# Reading a minibinder's interface with a VOC domain-containing protein

The starting design is a helical minibinder of 80 residues, with no reliably modelled position on its target, a VOC domain-containing protein.

Starting design: SAEIRRAILQVAQAQRDVEAEGVPANLRRMLDLLKRLKQLVDANPGAVESRRIFRHYQRMFYNTYGDDIEAFDDAEAAAQ

Target: MLTIGTTVLGVNDVARATAFWCDALGYVPREDGDETWVVLVPQKGDGARLALMLSETAVQPHPRLHLDLYADDQAAEVERLVGLGAARVDWDSYPDDPDFIVLEDPDGNRFCVVDAAA

Predicted structure:
């Protein structure tokens, strides 16, 4: 039997990424990390683990895996995440009637904020 | 429906063509097929799973190819 335990995300700066993802998700480090590695877990309850691993490579141009983060208030969550250090992508060619907004974390990793009500 | 299933397969094939042959050559076809899939799903509101598949393709395409779509749209505007 196998289970998905931890998603591992490459980042250029583990401390910066920890601050961002902890505040973004309401996660905490499972234990003290270091400059190369940390595992983040929900502050309360069970949930998916997110590990941040130091990576010296560039963000992949066409990754086949990304996070969909579900939001009850998409506009408010996007504003909050930008205030924490996320960036909107530099393009605005969204389709008509999208249910998602693409952001980058501080290390350039792209993810979608999805309207949970949609 | 068989029509929606064919449209999904065409979207998936267009993605393979973009990866195999280069982004600009197939972006128009990919976007057109995605629009057609949206139209079919919108016309069939009972097709709940088909709408989920459409949304996952739409999110994936823009998450992955958003910069290329913007560059393509800019190039088309300049040419016309």
């Amino acid at each position: 039997m196998l289970t998905i335990g931890t998603t591992v995300l490459g980042v250029n700066d583990v401390a910066r990424a920890t601050a961002f993802w902890c505040d973004a998700l309401g996660y905490v480090p499972r234990e003290d990390g270091d400059e190369t590695w940390v595992v983040l877990v929900p502050q309360k309850g069970d949930g998916a683990r997110l590990a941040l691993m130091l990576s010296e490579t560039a963000v992949q141009p066409h990754p086949r895996l990304h996070l969909d983060l579900y939001a009850d208030d998409q506009a408010a969550e996007v504003e909050r995440l930008v205030g924490l250090g996320a960036a909107r992508v530099d393009w605005d060619s969204y389709p008509d009637d999208p249910d998602f907004i693409v952001l980058e974390d501080p290390d350039g990793n792209r993810f979608c904020v999805v309207d949970a009500a949609a | 429906s068989a029509e929606i299933r064919r449209a999904i397969l065409q979207v998936a094939q267009a993605q393979r063509d973009v990866e195999a042959e280069g982004v600009p050559a197939n972006l128009r076809r990919m976007l057109d097929l995605l629009k057609r899939l949206k139209q079919l799903v919108d016309a069939n509101p009972g097709a709940v799973e088909s709408r989920r598949i459409f949304r996952h393709y739409q999110r994936m395409f823009y998450n992955t190819y958003g910069d290329d779509i913007e560059a393509f749209d800019d190039a088309e505007a300049a040419a016309q």

Every structure here, and every verdict on whether a change helps, harms or spares binding, comes from computation rather than measurement. Each design is made from the best so far, the incumbent, and compared with it. Residues belong to the binder unless assigned to the target.

## 1. E19D, Q58E and T64D

E19 lies in helix 1, and Q58 and T64 in helix 3, all without dependable contacts. What do E19D, Q58E and T64D together do to affinity?

Prediction: They lower it. The binder's placement stays uncertain, so contacts offer no explanation.

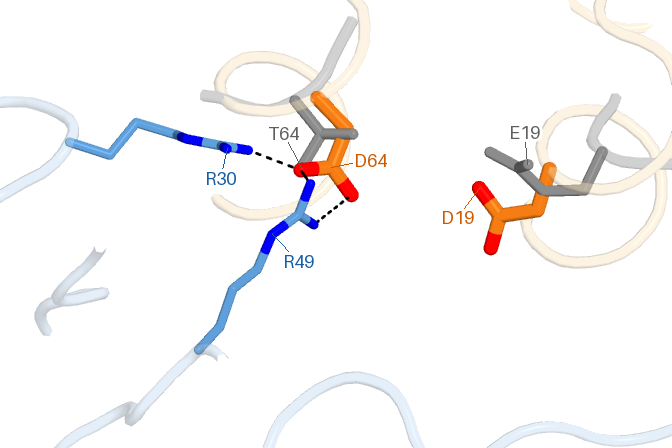
T64D and E19D are shown with old side chains gray, new ones orange, and target R30 and R49 blue. Each close-up shows one of several predicted models, with close polar atoms joined by dashes; the discussion ignores those that don't recur across predictions.

## 2. T64D

Does T64D alone, putting an acid in place of that threonine, sacrifice binding strength?

Prediction: Yes, strength is sacrificed. Negative charge may be unwelcome here, though there is no trustworthy pose to confirm it.

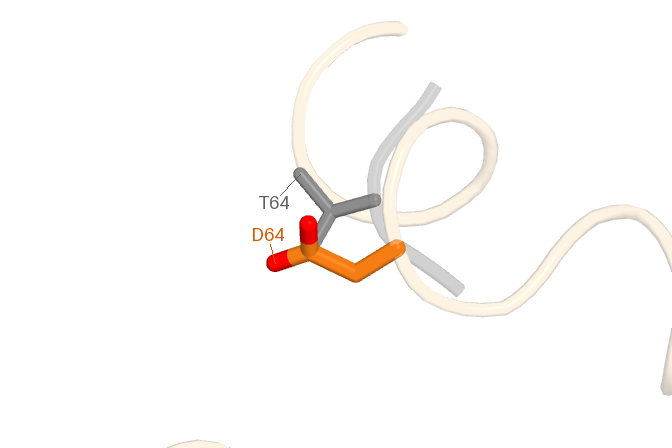
T64D is shown with no target residue near enough to draw.

## 3. V23Y, Q58W and I69Y

V23 sits in a loop, and Q58 and I69 in helix 3, their partners unknown. Assuming a design with V23Y, Q58W and I69Y were built, would it beat the incumbent?

Prediction: Probably not; it would fall short. The added aromatic rings leave the binder's position unresolved.

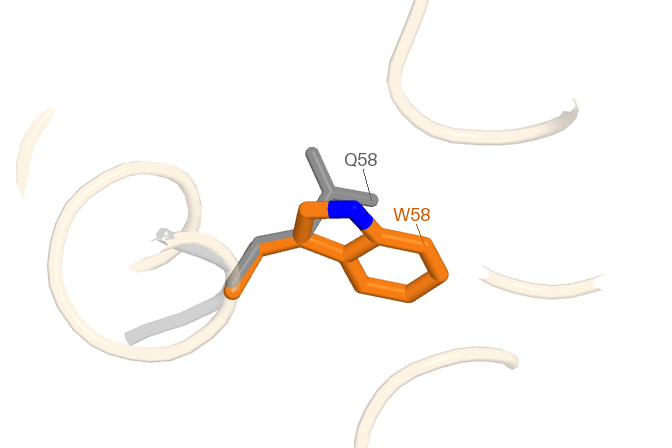
Q58W appears with no target residue in drawing range.

## 4. M60Y

M60, in helix 3, likewise has no assignable partner. Is the M60Y design a stronger binder?

Prediction: No, it is weaker. No clear pose emerges to say why, and the starting design remains the incumbent.

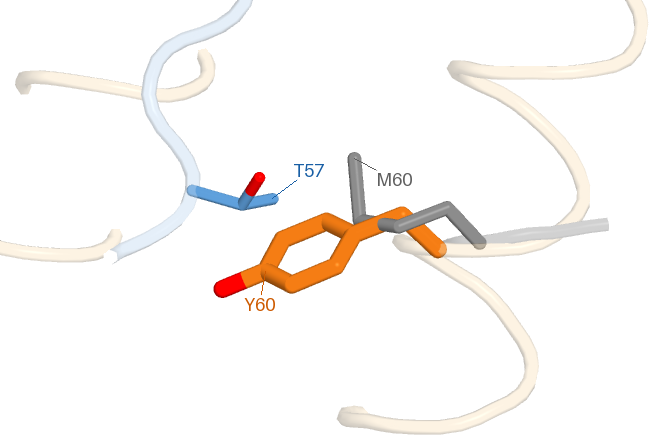
M60Y is shown with target T57.

## 5. Y62M

Y62 is another helix 3 residue with undetermined contacts. What does Y62M do to affinity?

Prediction: It raises it, and this design becomes the incumbent. The binder now has a defined seat, with M62 against target W91, P95 and F100. Flexible, nonpolar methionine plausibly adapts well to this hydrophobic patch.

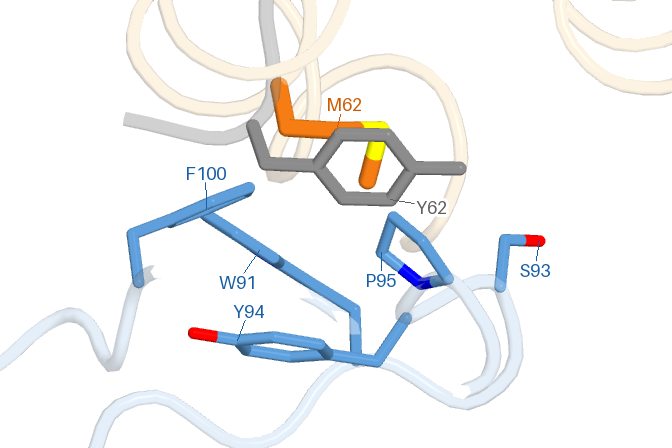
Y62M is shown among target W91, S93, Y94, P95 and F100.

## 6. G22V, M62Y and D74K

M62 occupies that patch, while G22 in a loop and D74 in helix 3 make no lasting contact. Does combining G22V, M62Y and D74K sacrifice binding strength?

Prediction: No, strength improves greatly, and all three changes carry forward. Y62 rests against target W91, Y94, P95 and F100 and hydrogen-bonds to the backbone of target S93. V22 grazes target H62, and K74 has no steady partner. Elsewhere, N63 gains contact with target C112, and D73 with target S93.

Since tyrosine merely restores the starting residue, the advantage over the start must involve G22V, D74K or both. Their sparse contacts do not explain it.

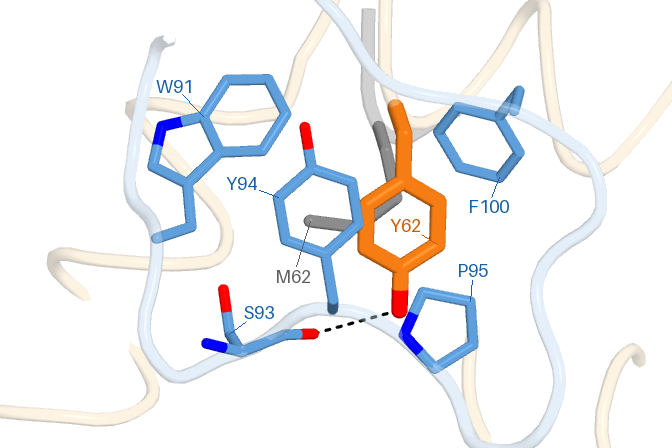
M62Y is shown among target W91, S93, Y94, P95 and F100.

## 7. Y65Q, D67L and E70D

In helix 3, Y65 leans on target H62, while D67 hydrogen-bonds to target W91 and forms a salt bridge with target R110. E70 touches target W91 and hydrogen-bonds to target D92 and S93. If built, would a design with Y65Q, D67L and E70D beat the incumbent?

Prediction: Probably not; it would fall far short. The binder loses its defined placement. Leucine cannot keep the salt bridge, and aspartate has less reach than glutamate, but the blame cannot be apportioned.

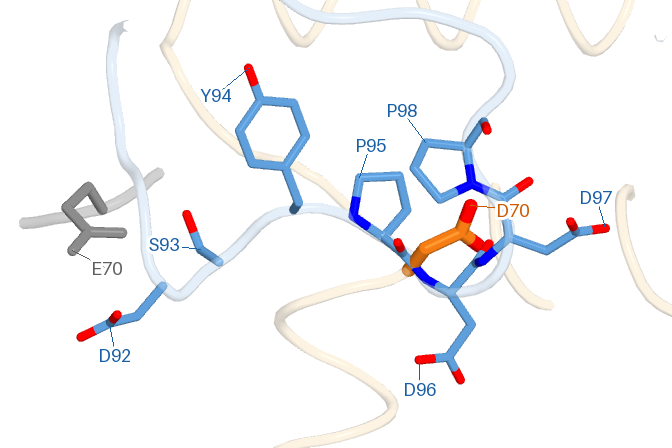
E70D is shown beside target residues D92 through P98.

## 8. E70F

E70 lies against target W91 and the like-charged D92, hydrogen-bonding to the target's D92 and S93 backbone and S93 side chain. Is the E70F design a stronger binder?

Prediction: No, it is much weaker, with no dependable pose. A wholly nonpolar side chain may suit this polar stretch of target loop poorly.

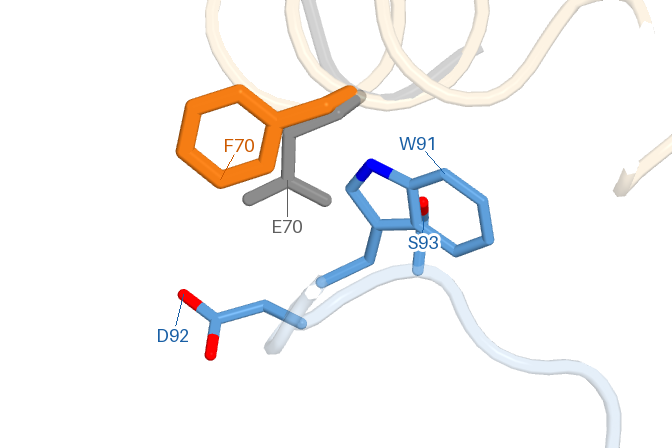
E70F is shown with target W91, D92 and S93.

## 9. R59M, N63M and D67Y

In helix 3, R59 forms salt bridges with target D68 and D99 and lies against target F100 and V114. N63 touches target H66 and C112, and D67 engages target W91 and R110. What do R59M, N63M and D67Y do to affinity?

Prediction: They lower it sharply, and the placement becomes uncertain. Losing the salt bridges is a likely cause, though this design isolates no single change.

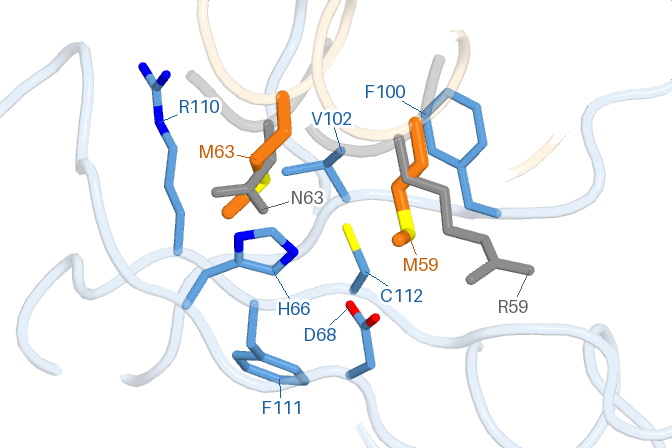
N63M and R59M are shown with target H66, D68, F100, R110 and C112.

## 10. E70Y

Recall E70's hydrogen bonds to target D92 and S93. Does E70Y sacrifice binding strength?

Prediction: No, strength is roughly preserved, and the incumbent stays. The tyrosine keeps only the packing against target W91, while D73 trades its packing against target S93 for a hydrogen bond. Relief from repulsion by target D92 may offset the lost bonds. Phenylalanine would offer that relief too, so the hydroxyl seems to matter, although no contact shows how.

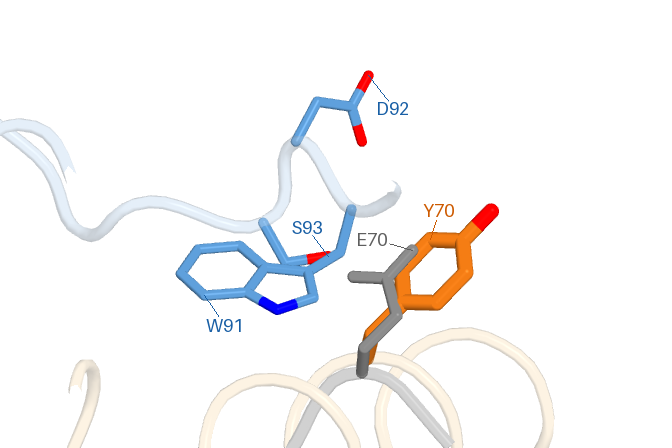
E70Y is shown with target W91, D92 and S93.

## 11. D73L

D73, in helix 3, rests against target S93. Assuming the D73L design were built, would it beat the incumbent?

Prediction: Most likely, yes, and D73L carries forward. Leucine touches the same serine. An uncharged side chain may cost less to withdraw from water, and leucine also favors a helix more than aspartate does.

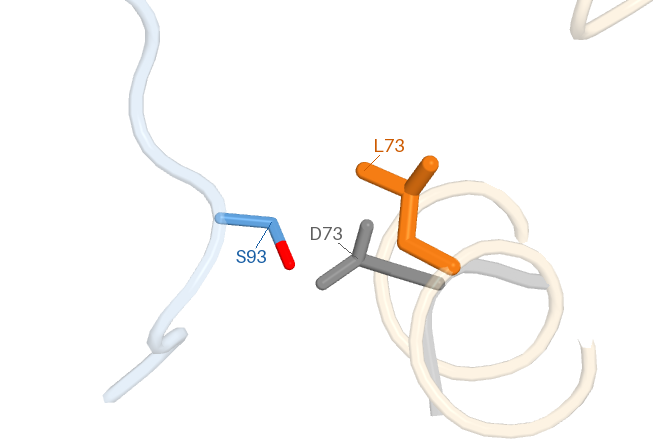
D73L is shown beside target S93.

## 12. Q58R

Q58 lies against target P95 and F100. Is the Q58R design a stronger binder?

Prediction: No, it is weaker. R58 keeps that packing and adds hydrogen bonds to the target backbone at D96 and D97, plus a salt bridge with target D99. However, R55 loses its own bonds to target D97 and D99, and Y62 loses contact with target W91. The new arginine appears to compete with its neighbor for the same partners.

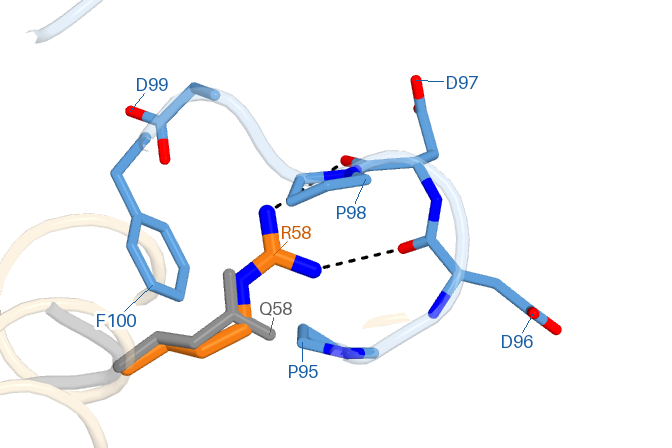
Q58R is shown beside target residues P95 through F100.

## 13. D67N

D67 hydrogen-bonds to target W91 and pairs with the charge of target R110. What does D67N do to affinity?

Prediction: It leaves it about unchanged, so D67 stays. N67 hydrogen-bonds to target D90 and R110 and rests against target W91, which may compensate for the missing salt bridge.

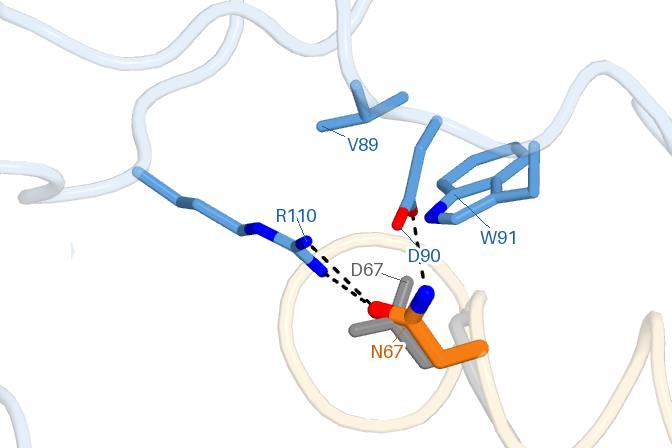
D67N is shown with target V89, D90, W91 and R110.

## 14. R59M

R59 bridges target D68 and D99, hydrogen-bonds to target Y70, and lies along target F100 and V114. Does R59M alone sacrifice binding strength?

Prediction: Yes, a great deal, and the binder can no longer be placed reliably. Methionine mimics arginine's nonpolar stem but lacks its charged tip, which this acidic site probably requires.

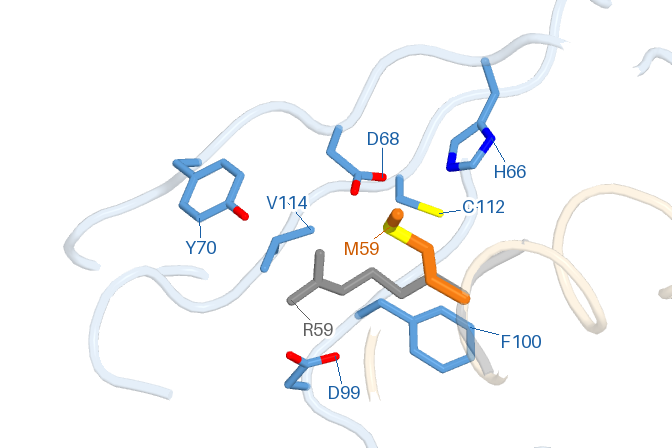
R59M is shown with target D68, Y70, D99, F100 and V114.

## 15. N63T, T64N and G66Y

Along helix 3, N63 touches target H66 and C112, T64 touches target H62 and hydrogen-bonds to the backbone of target P63, and G66 just brushes target W91. If built, would a design with N63T, T64N and G66Y beat the incumbent?

Prediction: Probably not; it would fall far short. T63 adds contact with target R110, N64 keeps the backbone bond, and Y66 meets target V89, W91 and R110. Yet D67 loses its hydrogen bond to target W91, and E70 its bond to target D92. The bulky ring may disturb these neighbors, though any of the changes could be responsible.

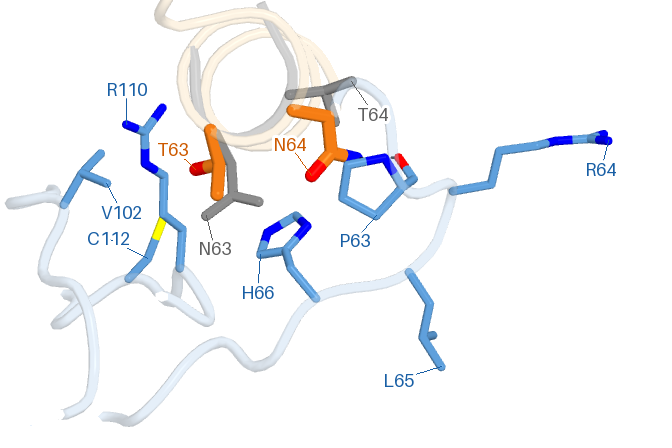
N63T and T64N are shown with target P63, H66, R110 and C112.

## 16. N63Q

N63 fits against target H66 and C112. Is the N63Q design, with a side chain one carbon longer, a stronger binder?

Prediction: No, it is weaker. Q63 keeps both partners, but T64 loses its hydrogen bond to target P63. The extra length may nudge the helix aside.

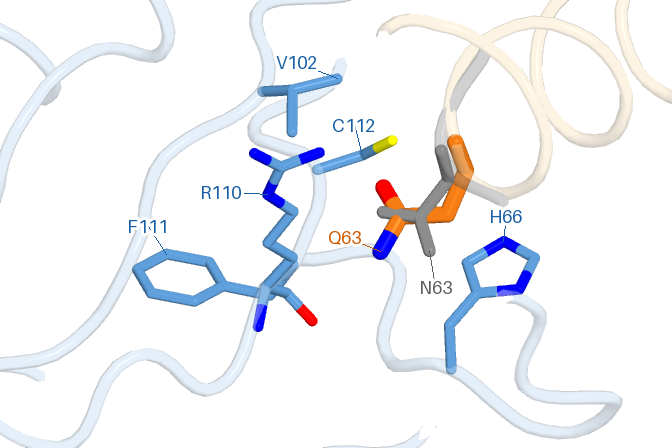
N63Q is shown with target H66, V102, R110, F111 and C112.

## 17. Q58F

Q58's partners, target P95 and F100, are both nonpolar. What does Q58F do to affinity?

Prediction: It lowers it greatly. F58 touches only target P95, and R55 loses its hydrogen bond to the backbone of target D97. A rigid ring probably fits this space less well than slender glutamine.

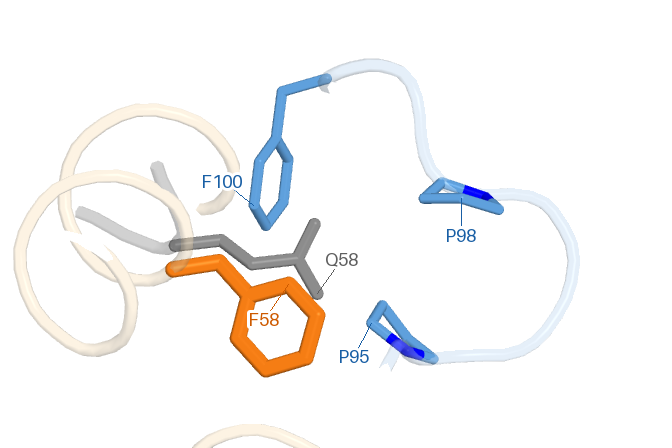
Q58F is shown with target P95, P98 and F100.

## What this target wants

The best overall is design 11, which differs from the start by G22V, D73L and D74K. It has a confidently modelled interface and is predicted to bind far better than the start.

Final design: SAEIRRAILQVAQAQRDVEAEVVPANLRRMLDLLKRLKQLVDANPGAVESRRIFRHYQRMFYNTYGDDIEAFLKAEAAAQ

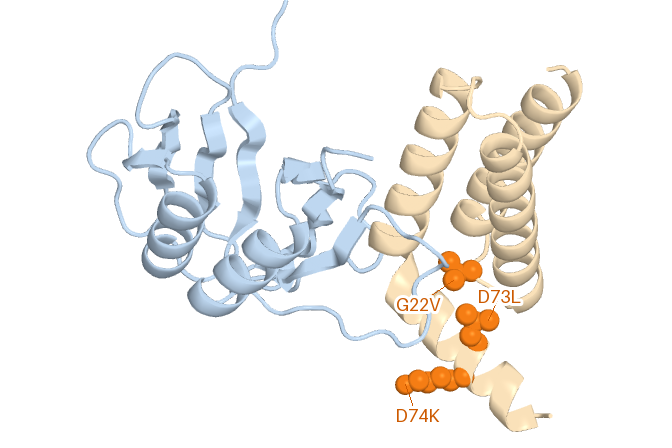
The final complex shows the target in pale blue, the binder in pale orange, and side chains that differ from the start as orange spheres.

Helix 3 carries the modelled interface. The predictions favor arginine at 59, between target D68 and D99, supported by R55 at target D97 and D99. They favor glutamine at 58 and a large hydrophobic side chain at 62, against target W91, P95 and F100. Tyrosine serves there in the best design, although methionine does better in the starting background.

Further along, they favor compact asparagine at 63, threonine at 64, a hydrogen-bonding aspartate or asparagine at 67, glutamate or tyrosine at 70, and leucine over aspartate at 73. V22 and K74 are favored as a pair, their separate roles unresolved.

The predictions argue against removing the charge at 59, lengthening 63, placing phenylalanine at 58 or 70, or adding a competing arginine at 58. A new contact can be a poor bargain when a neighbor gives up its own.